# Shaping a minibinder against a Pseudomonas DUF2442 protein

Target, a DUF2442 domain-containing protein from Pseudomonas (possibly a single domain of it): MASMKRPRLQAVQPHPGKRLELAFTNGQRFELDMSDALASHPGLAPLSKGKAFEGVTLGDGGWTVEWPELDIQIGADTLLLDALAQAAARRKHLCSVPEIALTLK

Starting binder, 80 residues: QHSLFLFGNKERVKEKLKKIVEFFDEEIKDKKLKKFPKEFLKFFEKNKNDKKFEEKLDKFWEKYEDLFQEMINILQKLQQ

The site centres on the target's helical stretch from D77 to K92, flanked by strand residues Q28 to E31 and the loop around R6. The binder meets it mainly with helices 1 and 3, along with an N-terminal loop.

All structures and outcomes here are computed, not measured, with each swap judged by how a model rates the interface. Every design is built on and compared with the reference, the best design so far.

## Design 1: K19→Q

What happens when this helix 1 lysine loses its charge?

Prediction: The swap is expected to hurt. Binder K19 only grazes target A88 and A89, yet the glutamine version cannot be placed with confidence. Such faint contacts do not explain the loss.

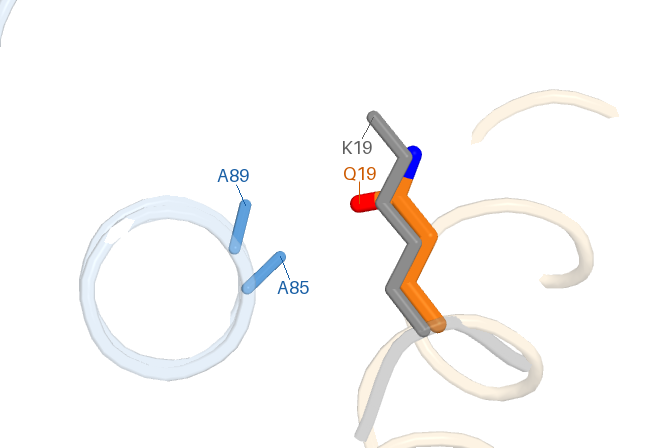
K19→Q near target A85 and A89, with the old side chain in gray, the new one in orange and target residues in blue. In every panel, a dashed line is a polar contact in that particular model; some don't hold up in repeat predictions, and the text doesn't count them.

## Design 2: E26→W

How does tryptophan fare in place of a helix 1 glutamate?

Prediction: It is expected to hurt. Binder E26 forms a salt bridge with target K92, whereas tryptophan merely brushes target I100. The pose moves, trading some packing contacts for others. Giving up a charge pair for a ring with little to rest on is a plausible cause.

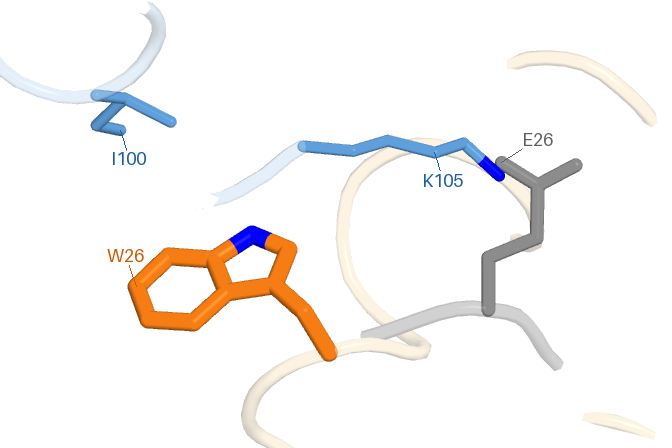
E26→W with target I100 and K105, the old binder overlaid on the new pose.

## Design 3: L4→W

Does a large aromatic in the N-terminal loop make a difference?

Prediction: Little change is expected. Binder L4 hardly reaches target Q73 and G75, and tryptophan finds no lasting partner, though the pose shifts. The starting binder remains the reference.

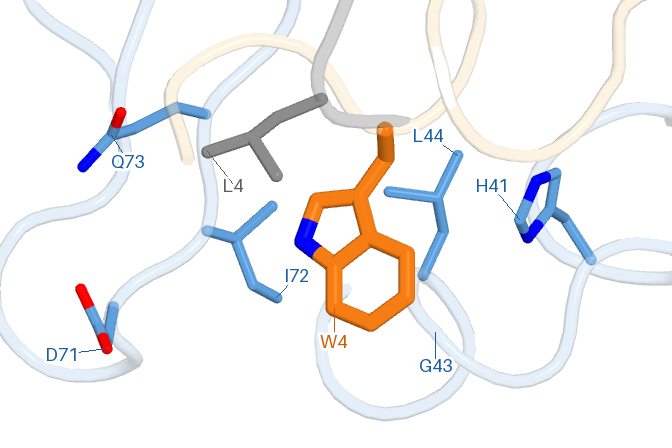
L4→W with target H41, G43, L44 and D71 to Q73.

## Design 4: F7→Y/L57→F/W61→Y

What comes of one swap in the loop and two in helix 3?

Prediction: The set is expected to be about neutral. Each new side chain keeps its predecessor's partners: binder Y7 lies against target T78, F57 against target R6, and Y61 against target K5, R6 and P7. These swaps are not carried forward.

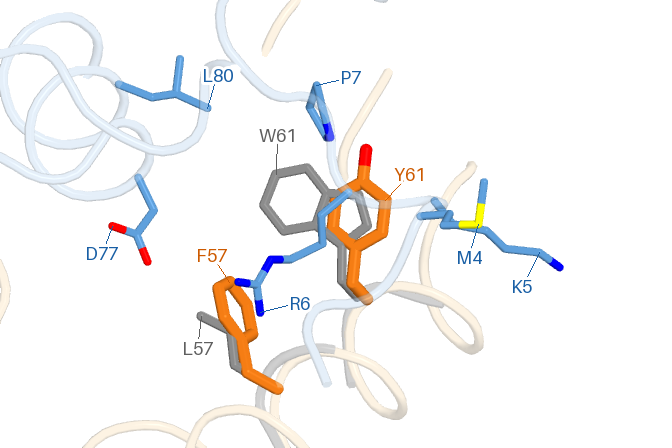
W61→Y and L57→F with target M4 to P7, D77 and L80.

## Design 5: I20→V

What if this helix 1 side chain is one carbon smaller?

Prediction: The trim is expected to hurt. Binder I20 rests on target L84 and A85, while the valine version has no reliable pose. Isoleucine's extra reach may be needed to cover this nonpolar patch.

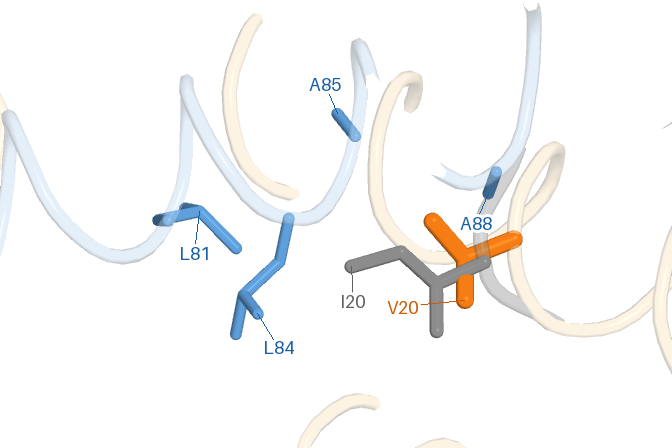
I20→V with target L81, L84, A85 and A88, the variant overlaid on the earlier pose.

## Design 6: L75→W

How does tryptophan do at this helix 3 position?

Prediction: It is expected to hurt badly. Binder L75 fits against target L84 and A88, and with tryptophan the model cannot settle on a placement. The ring is probably too bulky where the helices meet, although no clash can be established without a dependable pose.

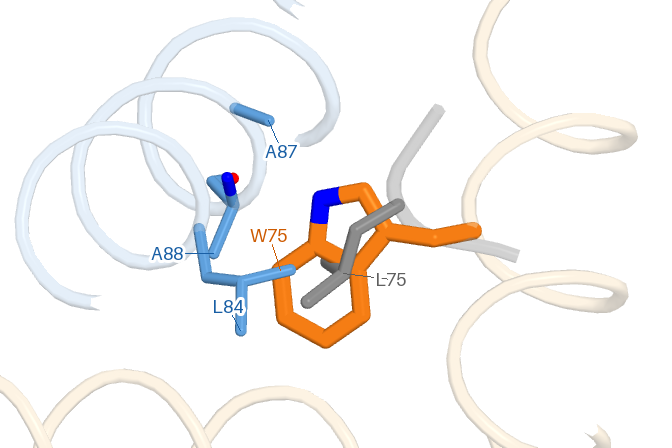
L75→W with target L84, A87 and A88.

## Design 7: L17→H

What does histidine do in place of a helix 1 leucine?

Prediction: This swap is expected to hurt. Binder L17 makes a leucine-to-leucine contact with target L81, and histidine leaves the pose uncertain. A polar ring is likely a poor partner for that greasy side chain.

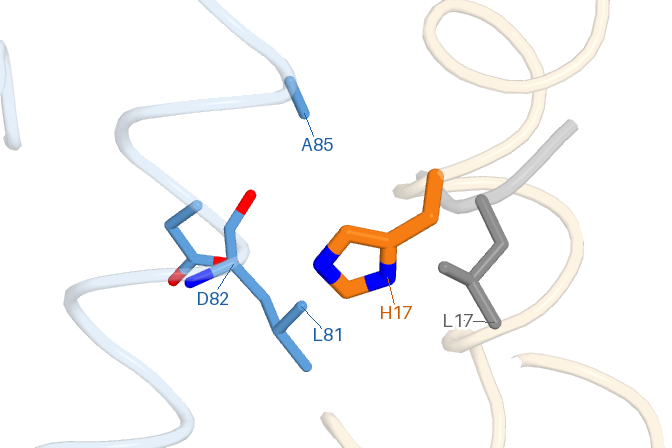
L17→H with target L81, D82 and A85.

## Design 8: L4→F/F7→Y/L57→F

What follows from two aromatic swaps in the loop and one in helix 3?

Prediction: Together they are expected to help greatly, and this becomes the reference. Binder F7 touches only target T78, but Y7 also nestles against target M34, A37, H41, L44 and I74. The backbones of binder F4 and F5 gain hydrogen bonds to target T78, while F57 keeps the contact with target R6.

A better-seated loop probably accounts for the gain. Design 4 shares two of these swaps without the benefit, but it also differs at both positions 4 and 61, so no single swap earns the credit.

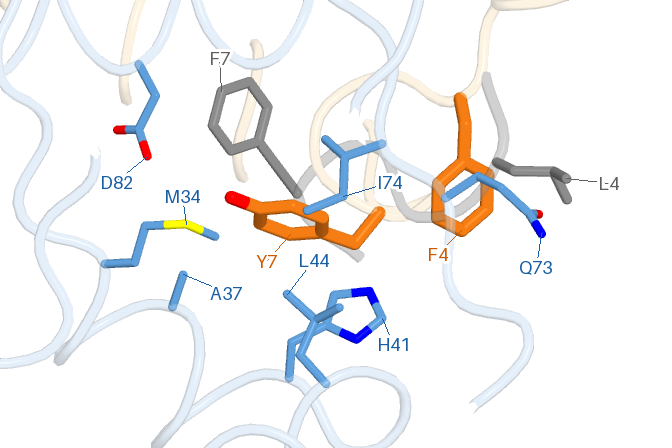
F7→Y and L4→F with target M34, A37, H41, L44, Q73, I74 and D82, the old binder overlaid on the new pose.

## Design 9: I20→T

How does threonine fare at this helix 1 position?

Prediction: It is expected to hurt severely. The packing of binder I20 on target L84 and A85 disappears, the pose moves, and the loop loses backbone hydrogen bonds to target T78. Valine and threonine are both smaller than isoleucine, suggesting that this spot needs nonpolar bulk.

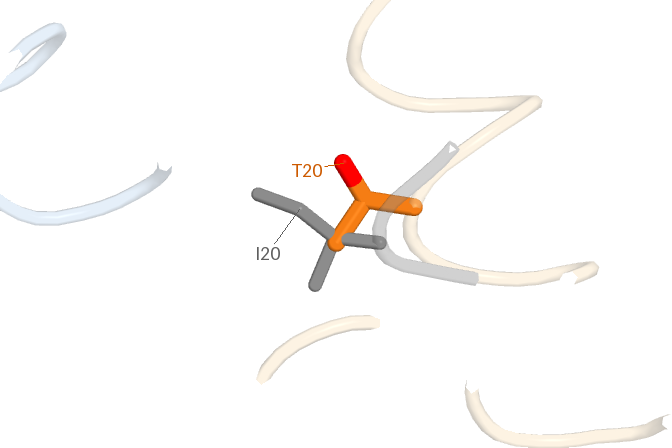
I20→T, the old binder overlaid on the new pose, with no target residue near enough to draw.

## Design 10: E22→K/E54→D/E65→P

What do a charge reversal, a shorter acid and a proline do together?

Prediction: The trio is expected to hurt. Binder E22 has no steady partner in the reference, whereas K22 sits near the like charge of target K92. Binder D54 keeps the salt bridge to target R6, and P65 touches target M4. The loop again loses backbone bonds to target T78. Charge repulsion or proline's strain on a helix could contribute, but the effects cannot be separated.

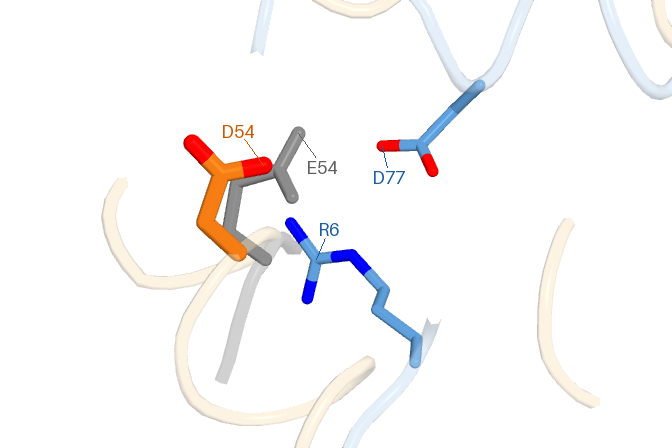
E54→D with target R6 and D77.

## Design 11: K29→R

Does it matter which basic residue occupies the loop after helix 1?

Prediction: Arginine is expected to hurt. Binder K29 leans on target K105, while R29 holds no steady contact. Also lost are binder E26's salt bridge to target R91 and loop backbone bonds to target T78. Why so mild a swap reaches so far is unclear.

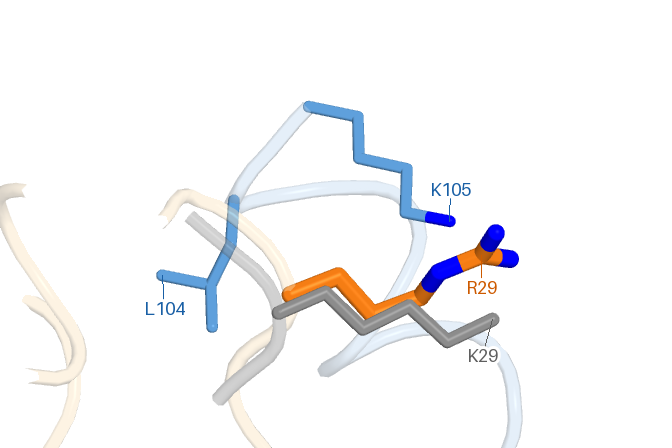
K29→R with target L104 and K105.

## Design 12: R12→E

What does reversing this helix 1 charge do?

Prediction: The reversal is expected to help, and it joins the reference. Binder R12, which bonds to target H41 in the starting design, by now only skims target S40. Glutamate restores a hydrogen bond to H41, plausibly because a carboxylate is a good acceptor for histidine. Binder E22 also gains a salt bridge to target K92, while E26 loses its bridge to target R91.

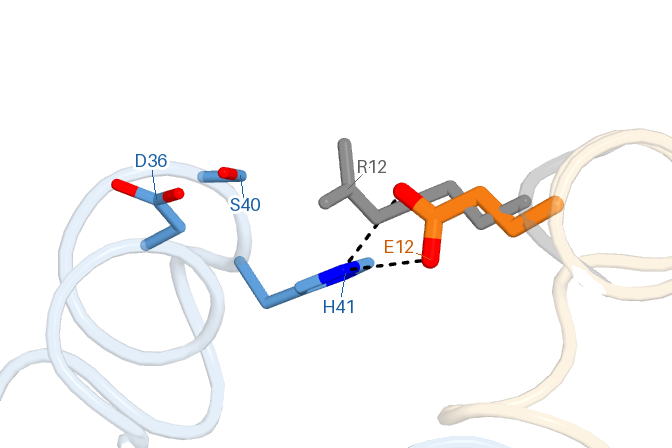
R12→E with target D36, S40 and H41.

## Design 13: L6→G

What if this loop residue has no side chain?

Prediction: Glycine is expected to help, giving a new reference. Binder L6 packs against target T78 and D82, whereas G6 holds T78 through a backbone hydrogen bond. Its neighbours gain contacts, F5 with target D77 and L81, and Y7 with target D82. Glycine's small size and flexibility may let the loop settle closer.

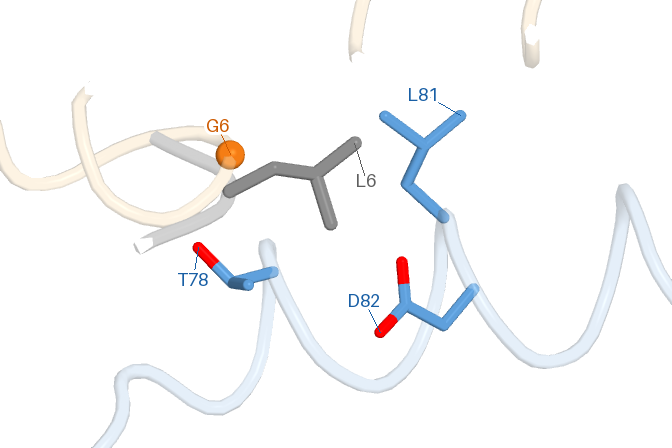
L6→G with target T78, L81 and D82.

## Design 14: F5→M/K19→W/L78→M

How do two methionines and a tryptophan, spread across the binder, fare?

Prediction: The combination is expected to hurt substantially. Binder F5 covers target D77, T78 and L81, but M5 moves toward target T64, Q73 and G75. Binder W19 gains firmer contact with target A85 and A89, and M78 stays against target R91. The pose shifts, and binder G6 loses its bond to target T78. Rearranging the loop may be the cost, though no swap is isolated.

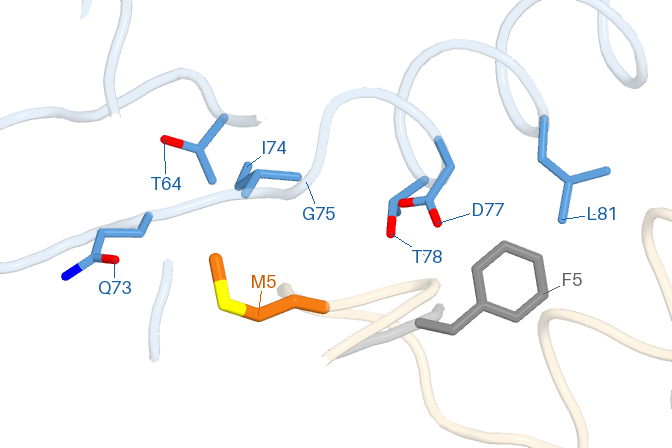
F5→M with target T64, Q73 to G75, D77, T78 and L81.

## Design 15: Q76→V

What happens when a helix 3 glutamine becomes valine?

Prediction: Valine is expected to hurt. Both side chains touch target Q28 and F30, but only glutamine can hydrogen-bond to the backbone of target R29. Binder Q69 also loses its bond to target Q28. This strand seems to need polar partners as well as packing.

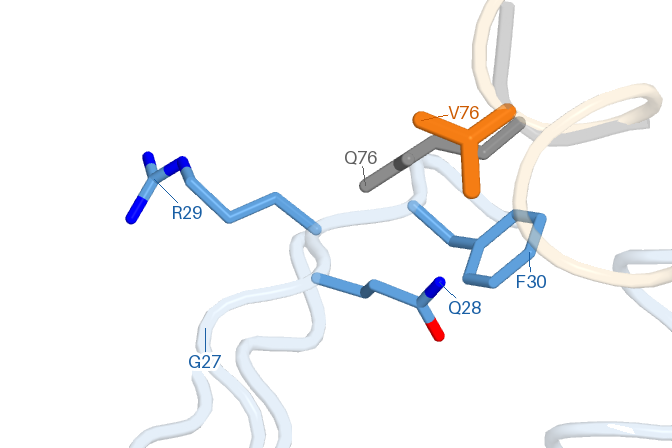
Q76→V with target G27 to F30.

## Design 16: K16→H

How does histidine compare with this helix 1 lysine?

Prediction: It is expected to hurt a great deal. Binder K16 lies along target L81 and A85 and forms a salt bridge with target D82. Histidine keeps a hydrogen bond and packing with D82 alone, the pose moves, and binder E12 lets go of target H41. Shorter and mostly uncharged, histidine probably cannot replace both lysine's chain and its charged tip.

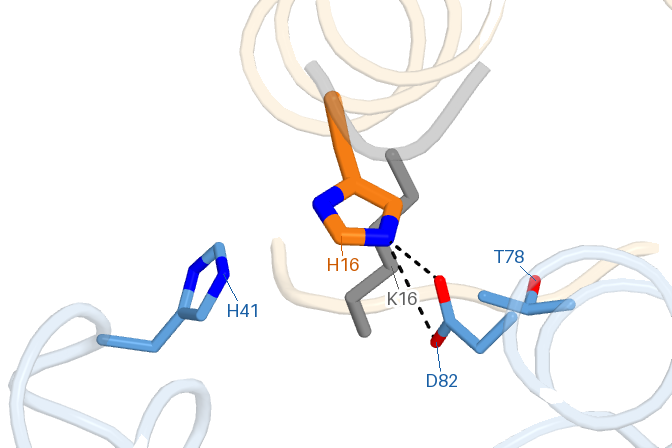
K16→H with target H41, T78 and D82, the old binder overlaid on the new pose.

## What this target wants

Design 13 is the best overall. It carries L4→F/L6→G/F7→Y/R12→E/L57→F and has a confidently modelled interface, predicted to be far better than the starting one.

Final binder: QHSFFGYGNKEEVKEKLKKIVEFFDEEIKDKKLKKFPKEFLKFFEKNKNDKKFEEKFDKFWEKYEDLFQEMINILQKLQQ

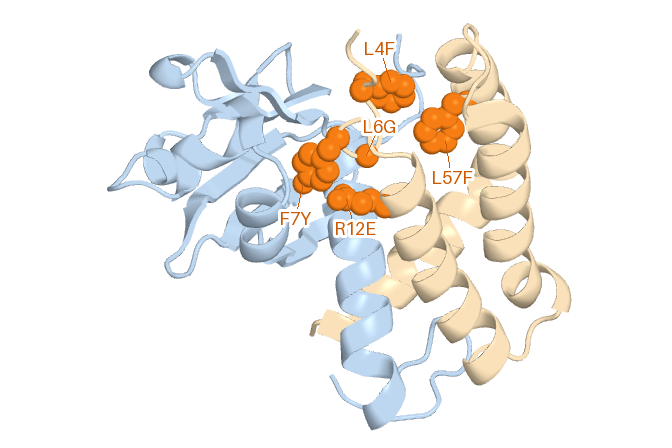
The final complex, with the target in pale blue, the binder in pale orange and side chains that differ from the start as orange spheres.

The predictions favor a close-fitting nonpolar core: binder L17 on target L81, with I20 and L75 around target L84. They also favor an N-terminal loop whose backbone bonds to target T78, with glycine at binder position 6 and aromatics around it, including Y7 against target H41, L44 and I74.

Around that core, they favor matched polar partners: binder K16 for target D82, E12 for target H41, E26 for target K92, and Q76 for the backbone of target R29. Binder E54 and D58 pair with target R6, though neither is tested alone.

The predictions argue against shrinking binder I20, putting a polar ring at 17 or a bulky one at 75, and giving up the salt bridges at 16 and 26 or the hydrogen bond at 76. They also favor keeping binder K19 and K29, for reasons the contacts leave open.